Mutating a nanobody against a GIY-YIG domain-containing protein

The target is a GIY-YIG domain-containing protein, or possibly one domain of it: MYYLYVLKCADGTLYTGITMDLKKRVMEHNTSNVLGARYTRSRRPVYLVYSKEAGDESAAKSEEYRFKQLSRAAKLALLKLKK

The starting nanobody is: QVQLQESGGGLVQPGGSLRLSCAASGSLFDVINMGWYRQTPGNQRELVATIHANGFKEYADSLKGRFTISRENAENTVYLQMNSLKPEDTAIYYCKYLTQDERGLVDEYWGQGTQVTVSS

In silico complex, binder last:
């Protein structure tokens, strides 16, 4: 099972990804300089603000692509986040 | 230690209704979402519904319109209203909480499950 997830970074920007293990992946973003992502590493701490089951890897990549095409305003409205 | 306890399951006739509730005991950190899953013998648990901390709700496509997820303002109790029940809805129903501490570390908690049986 893959999850689509969204992190809110310390600078207020959003990061979107997919993973099979939310707990492990969020820990990697916050703590690992090897397994994390460059984008989130410079914007720690990051917080999980949204996740959903997205199915297999192909389905999850499709969901990730669609979410990434949204404007910041659309993402905030969809997730009911301020600013 | 956090413990989740489901209640409200039971035997019901087709077309009937049940309301499941899930209460948390112990201290929870920030709740990201709460949800209901169900499981039949020999199958994986499947998502039924999720309610996020911001109030956003998501449902499995096949269950839209029959089931409604809600929560109390105190954030320690989540409900599942199940209407127009069918024999296919027979399963063990589990609640799940997804939490996050001040460092951003995530945990999940599962209830022990409550049986729902729909038969004439």

The site spans target strand residues Y47 to E53, a helix bearing target K23 and V26, and the end of the chain around target L79 and K80. Numbering is sequential along each chain, with no antibody scheme, and residues not marked as the target's belong to the binder. All structures and binding outcomes here are computed predictions, not measurements. Each variant is built on and compared with the current lead, initially the starting nanobody.

Problem. E58 in CDR2 packs against and hydrogen-bonds to target Y50 and forms a salt bridge with target K52. G104 in CDR3 grazes target V26, N30, V46 and Y47. Could E58K+G104R weaken the interaction?

Solution. Yes, it likely weakens it greatly, and no reliable complex is predicted. Lysine may repel target K52, or arginine may not fit where glycine sat.

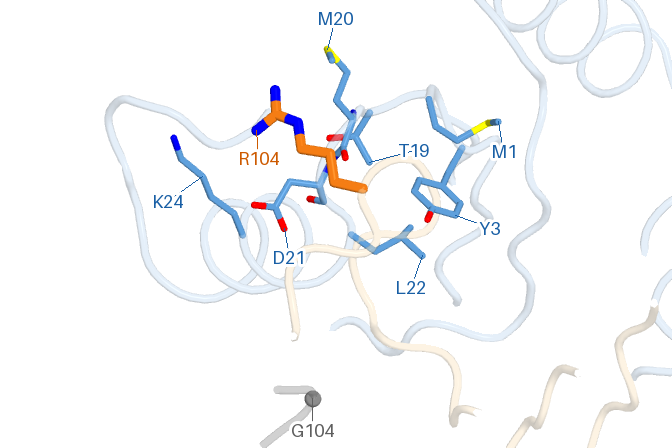
G104R overlaid on the lead's pose near target T19, D21, L22 and K24, with the old side chain gray, the new one orange and target residues blue. Only one of the repeated predictions is pictured each time, with dashes for its possible hydrogen bonds; the text counts only contacts that most of the models share.

Problem. I32 in CDR1 packs against target L48, and the backbone of E102 in CDR3 hydrogen-bonds to target Y47. Is binding better after I32V+E102M, or not?

Solution. It is predicted to be far worse, with no dependable pose. The shorter valine may fall short of target L48, though methionine could also be responsible.

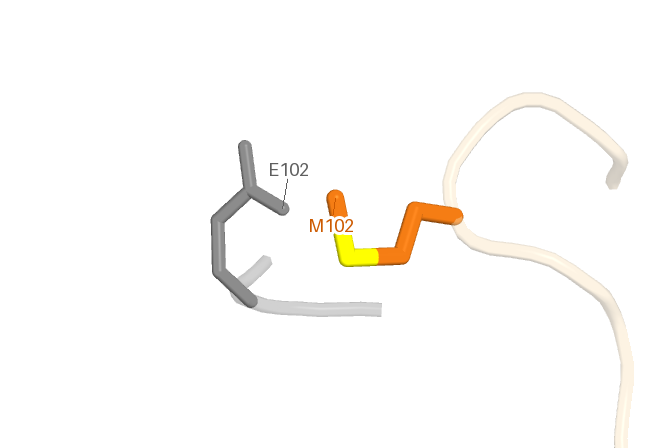
E102M overlaid on the lead's pose, with no target residue close enough to draw.

Problem. I32 rests on target L48, and G104 lies lightly against the site. What is the expected affinity change for I32V+G104Y?

Solution. A large decrease is expected, and placement is uncertain. Valine is again a suspect, but so is a bulky ring replacing glycine, which allows unusually tight turns.

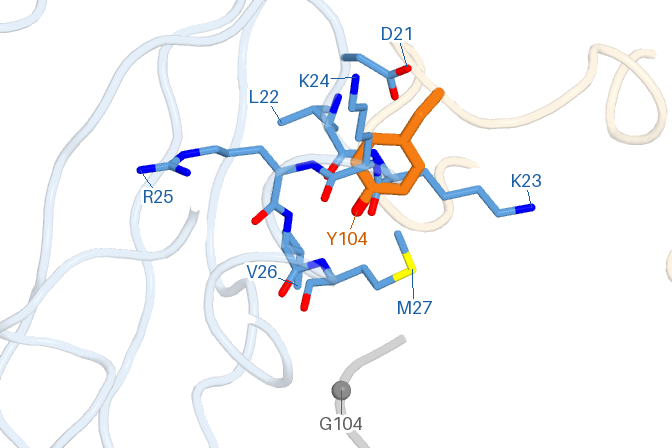
G104Y overlaid on the lead's pose beside target D21 through M27.

Problem. H52 in CDR2 packs against target Y50, while E108 has no steady contact. What does H52N+E108Y do to binding?

Solution. It strengthens predicted binding, and this variant becomes the current lead. N52 hydrogen-bonds to the backbone of target L79, and Y108 just brushes target K23. N54 shifts its hydrogen bond from the backbone of target L79 to that of target K80, F56 gains packing on both, and framework Y37 stops packing on target E53. A small amide may seat CDR2 better against this backbone, though neither mutation is tested alone.

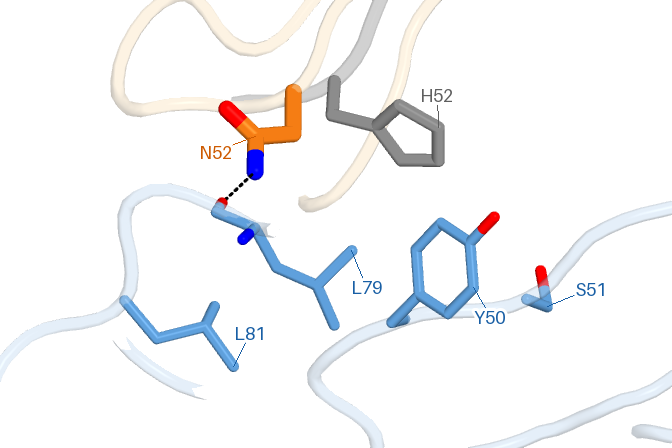
H52N with target Y50, S51, L79 and L81.

Problem. N33 in CDR1 grazes target S51, and L98 in CDR3 packs against target L48. If N33R+L98I were made, would it lose grip?

Solution. Yes, its modelled grip loosens sharply, leaving no trustworthy pose. Arginine may crowd the target strand, or isoleucine's earlier branch may spoil the packing.

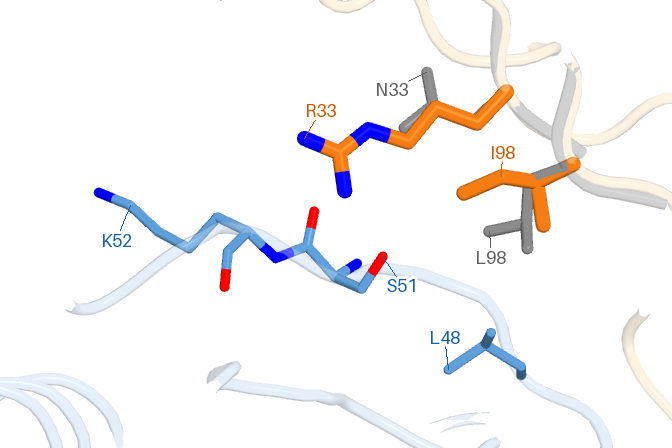
N33R+L98I overlaid on the lead's pose by target L48, S51 and K52.

Problem. G55 lightly touches target K80, and V106 in CDR3 packs against target K23, V26 and L48. Could G55L+V106T weaken the interaction?

Solution. Yes, a severe weakening is predicted, with no settled complex. Threonine puts a hydroxyl into a largely greasy contact, and leucine may strain the CDR2 turn.

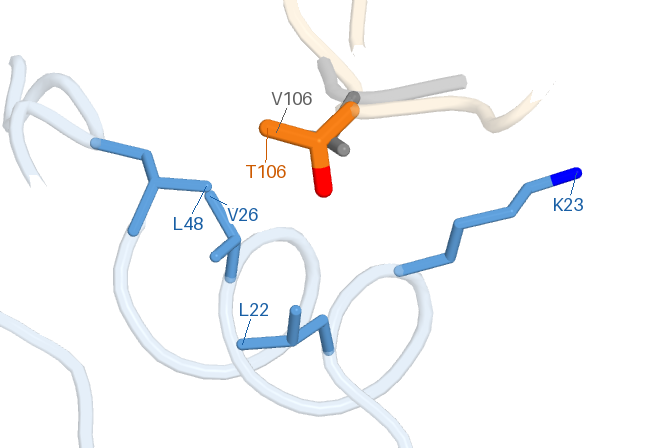
V106T overlaid on the lead's pose among target L22, K23, V26 and L48.

Problem. I32 contacts target L48, and Y108 skims target K23. Is binding better after I32N+Y108H, or not?

Solution. It is computed to be much worse, and the pose is unreliable. A polar amide is plausibly a poor partner for leucine, though histidine's share is unknown.

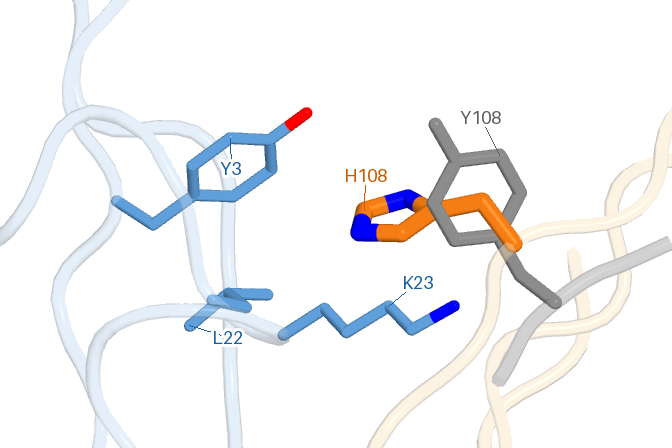
Y108H with target Y3, L22 and K23.

Problem. F56 packs against target Y50, L78, L79 and K80, and E102 bonds through its backbone to target Y47. What is the expected affinity change for F56L+E102Y?

Solution. An increase is expected, making this the current lead. L56 keeps all those partners except target L78, Y102 keeps the backbone bond, and framework L47 now packs against target E53. Leucine may let the binder settle more snugly while staying hydrophobic, but the credit cannot be divided.

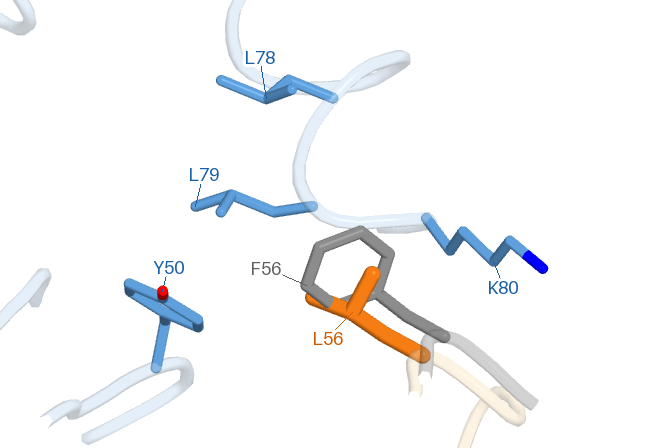
F56L with target Y50, L78, L79 and K80.

Problem. V31 in CDR1 has no steady contact, and L105 in CDR3 packs against target M27. What does V31I+L105V do to binding?

Solution. It strengthens binding in the model, and both mutations join the current lead. Neither new residue touches the target steadily, so the contacts do not explain the gain. Packing on target M27 appears dispensable.

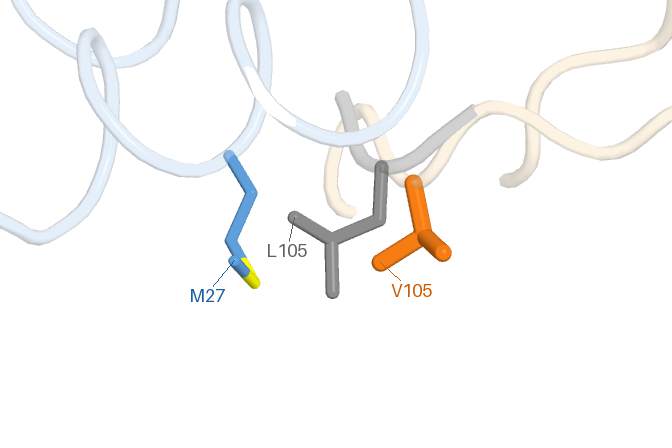
L105V with target M27.

Problem. L56 packs against target Y50, L79 and K80. Q100 in CDR3 packs against target Y47 and L48 and hydrogen-bonds to the latter's backbone. Would L56N+Q100R lose grip?

Solution. Yes, its predicted grip is far looser, with no credible pose. Asparagine gives up hydrophobic surface, and arginine may be unable to copy glutamine's bond to the strand.

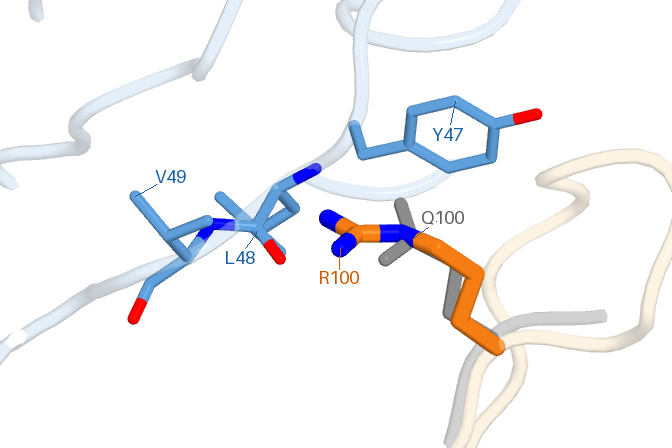
Q100R overlaid on the lead's pose along target Y47, L48 and V49.

Problem. N54 packs against target K80 and hydrogen-bonds to its backbone, while Y102 has its backbone bond to target Y47. Could N54E+Y102F weaken the interaction?

Solution. Yes, it likely weakens it, so the lead stands. F102 keeps its bond and Y37 gains one to target E53, but E54 retains only the packing. Unlike an amide, a carboxylate cannot donate a hydrogen bond, which may explain the loss, though tyrosine's missing hydroxyl could matter too.

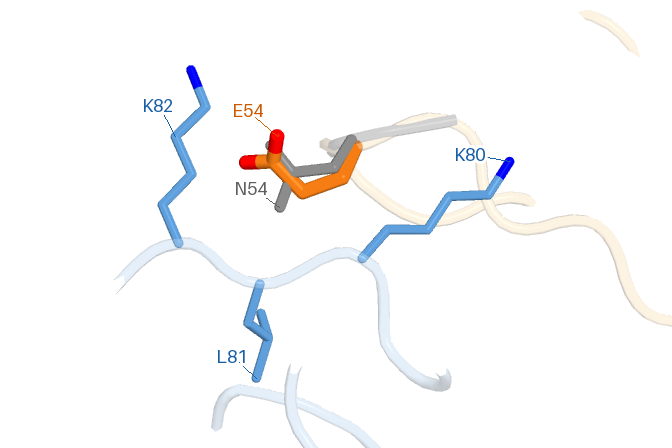
N54E with target K80, L81 and K82.

Problem. E58 now contacts just target Y50, by packing and a hydrogen bond, and Y102 bonds to target Y47. Is binding better after E58D+Y102L, or not?

Solution. It is predicted to be worse. D58 trades target Y50 for a salt bridge with target K52, L102 keeps the backbone bond, and Y37 hydrogen-bonds to target E53. Aspartate seems too short to hold the tyrosine, although losing the ring at 102 may contribute.

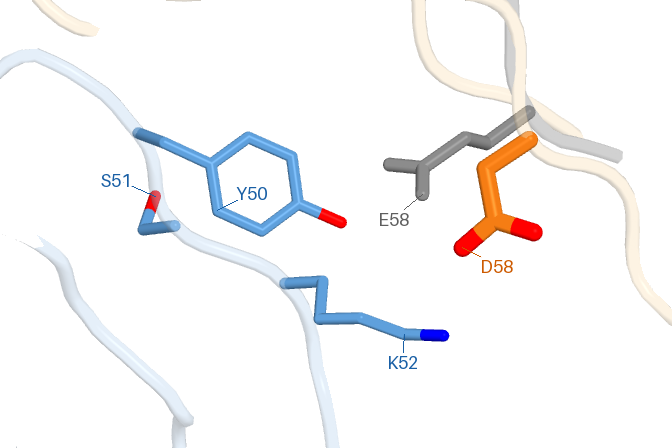
E58D with target Y50, S51 and K52.

Problem. Y102 holds target Y47 through its backbone, and D107 in CDR3 forms a salt bridge with target K23. What is the expected affinity change for Y102W+D107E?

Solution. A steep decrease is expected, with no clear placement. Glutamate keeps the charge but may misplace it, or tryptophan's bulk may disturb the loop.

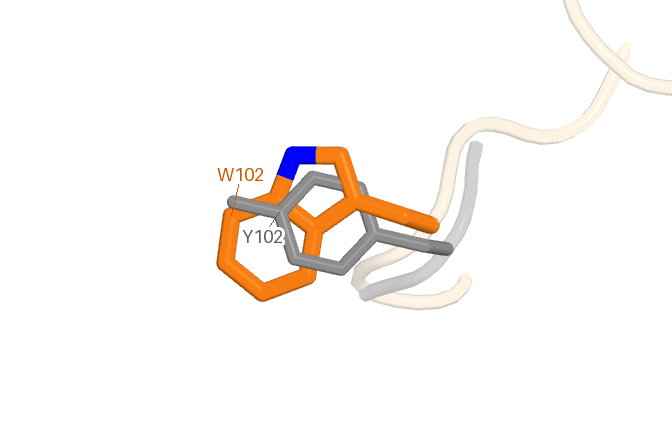
Y102W overlaid on the lead's pose, with no target residue near enough to show.

Problem. I32 packs against target L48, and R103 in CDR3 grazes target N30 and Y47. What does I32Y+R103Y do to binding?

Solution. It weakens predicted binding drastically, and no convincing complex emerges. Every replacement of I32 so far has fared badly, suggesting a close fit, but each came with a second mutation.

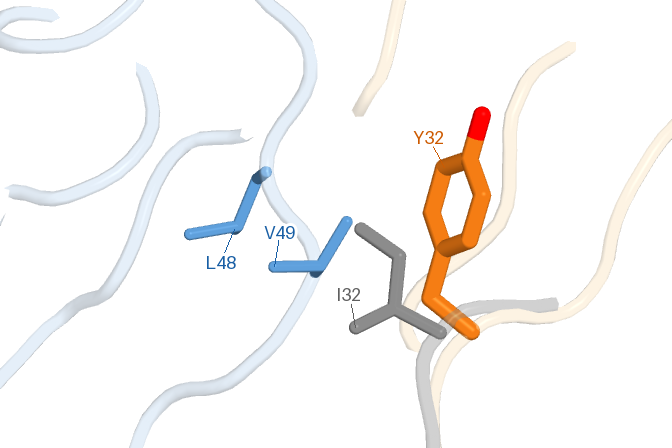
I32Y overlaid on the lead's pose by target L48 and V49.

Problem. D101 in CDR3 brushes target Y47, and V106 sits against target K23, V26 and L48. If D101P+V106G were made, would it lose grip?

Solution. Yes, its computed grip slackens greatly, and the pose is doubtful. Glycine removes the side chain bridging target helix and strand, while proline may bend CDR3 unfavorably.

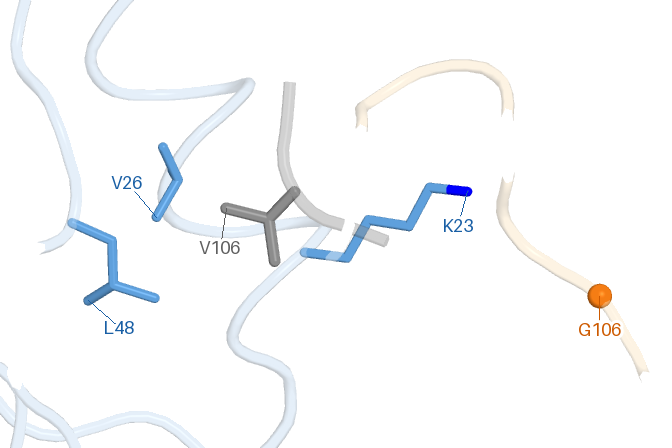
V106G overlaid on the lead's pose with target K23, V26 and L48.

Problem. Y102 bonds to target Y47, and V106 lies between the target's helix and strand. Could Y102I+V106G weaken the interaction?

Solution. Yes, it likely weakens it greatly, again without a reliable pose. V106G recurs with a different partner, which points toward lost valine packing without proving it.

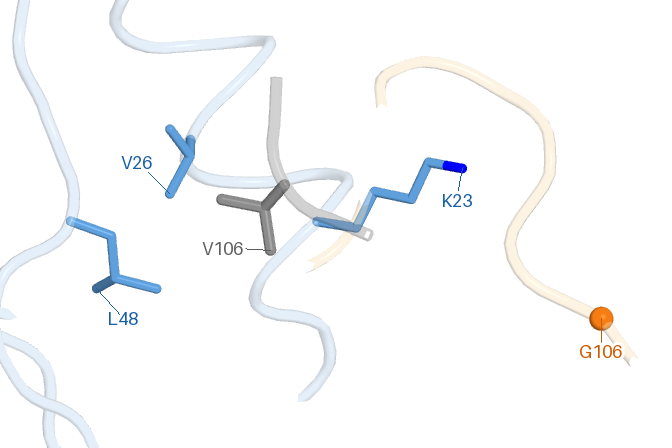
V106G in this variant, overlaid on the lead's pose beside target K23, V26 and L48.

Problem. I32 packs against target L48, while L98 now only skims target L22, L48 and S51. Is binding better after I32S+L98A, or not?

Solution. It is predicted to be far worse, with no firm placement. Shrinking both side chains probably strips hydrophobic cover from target L48.

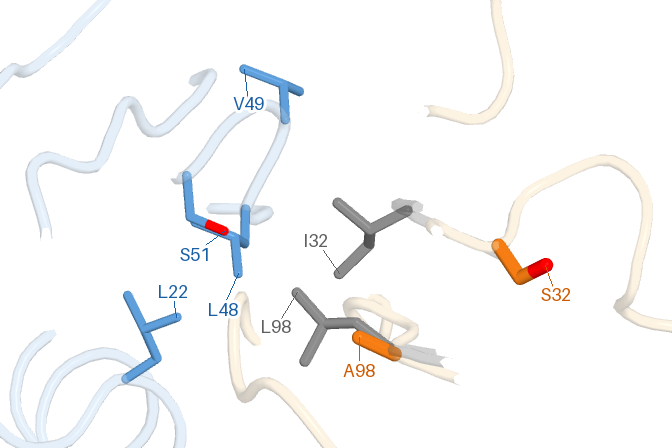
I32S+L98A overlaid on the lead's pose with target L22, L48, V49 and S51.

Problem. D101 lightly touches target Y47, as G104 does target V26, N30, V46 and Y47. What is the expected affinity change for D101E+G104D?

Solution. A large decrease is expected, and the complex is poorly defined. As with arginine and tyrosine, position 104 may lack room for a side chain, though D101E could play a part.

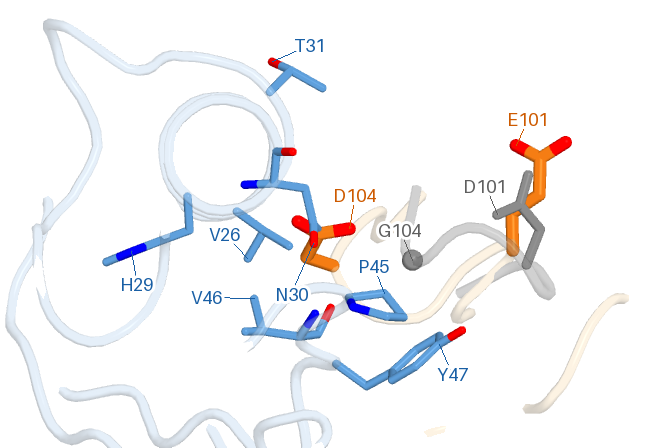
D101E+G104D overlaid on the lead's pose near target V26, N30, V46 and Y47.

Problem. N54 packs against target K80 and bonds to its backbone, and Y108 grazes target L22 and K23. What does N54G+Y108H do to binding?

Solution. It weakens modelled binding severely, leaving no dependable pose. Glycine, like glutamate, lacks asparagine's amide, but Y108H has now appeared in two poor variants and is also suspect.

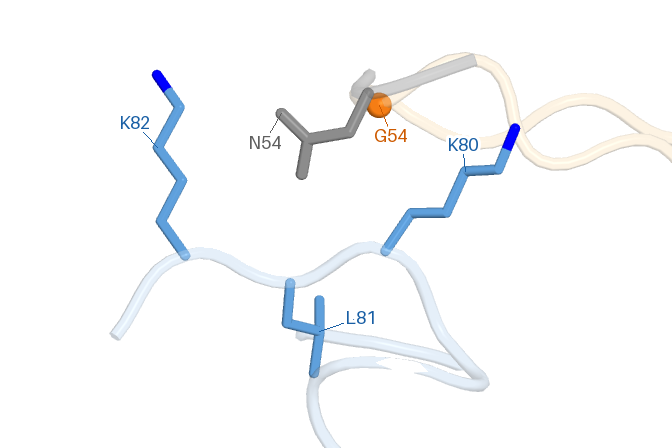
N54G overlaid on the lead's pose with target K80, L81 and K82.

The best design carries H52N+E108Y, F56L+E102Y and V31I+L105V. It is predicted to bind far better than the start, with moderate confidence in its interface.

Its sequence is: QVQLQESGGGLVQPGGSLRLSCAASGSLFDIINMGWYRQTPGNQRELVATINANGLKEYADSLKGRFTISRENAENTVYLQMNSLKPEDTAIYYCKYLTQDYRGVVDYYWGQGTQVTVSS

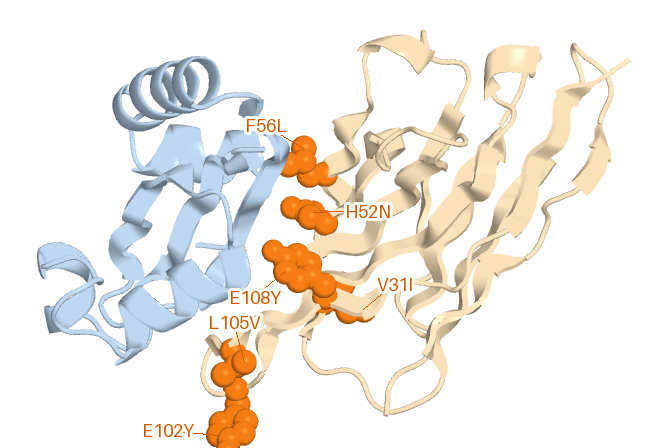
The final complex, with the target pale blue, the binder pale orange and side chains that differ from the start as orange spheres.

Because mutations came in pairs, preferences at single positions remain inferences. The predictions favor hydrophobic cover of target L48 by I32 and V106, with the valine also meeting target K23 and V26. They favor amides that bond to exposed backbone: Q100 to target L48, N52 to target L79 and N54 to target K80. Target Y50 suits leucine at 56 and glutamate at 58, and target K23 suits aspartate at 107. Position 102 bonds to target Y47 through its backbone, with tyrosine present in the best design.

The predictions argue against resizing I32, shrinking V106 or making it polar, adding a side chain at G104, and replacing the amides at 54 and 100. Even keeping the charge while changing the length of the acids at 58 and 107 looks risky.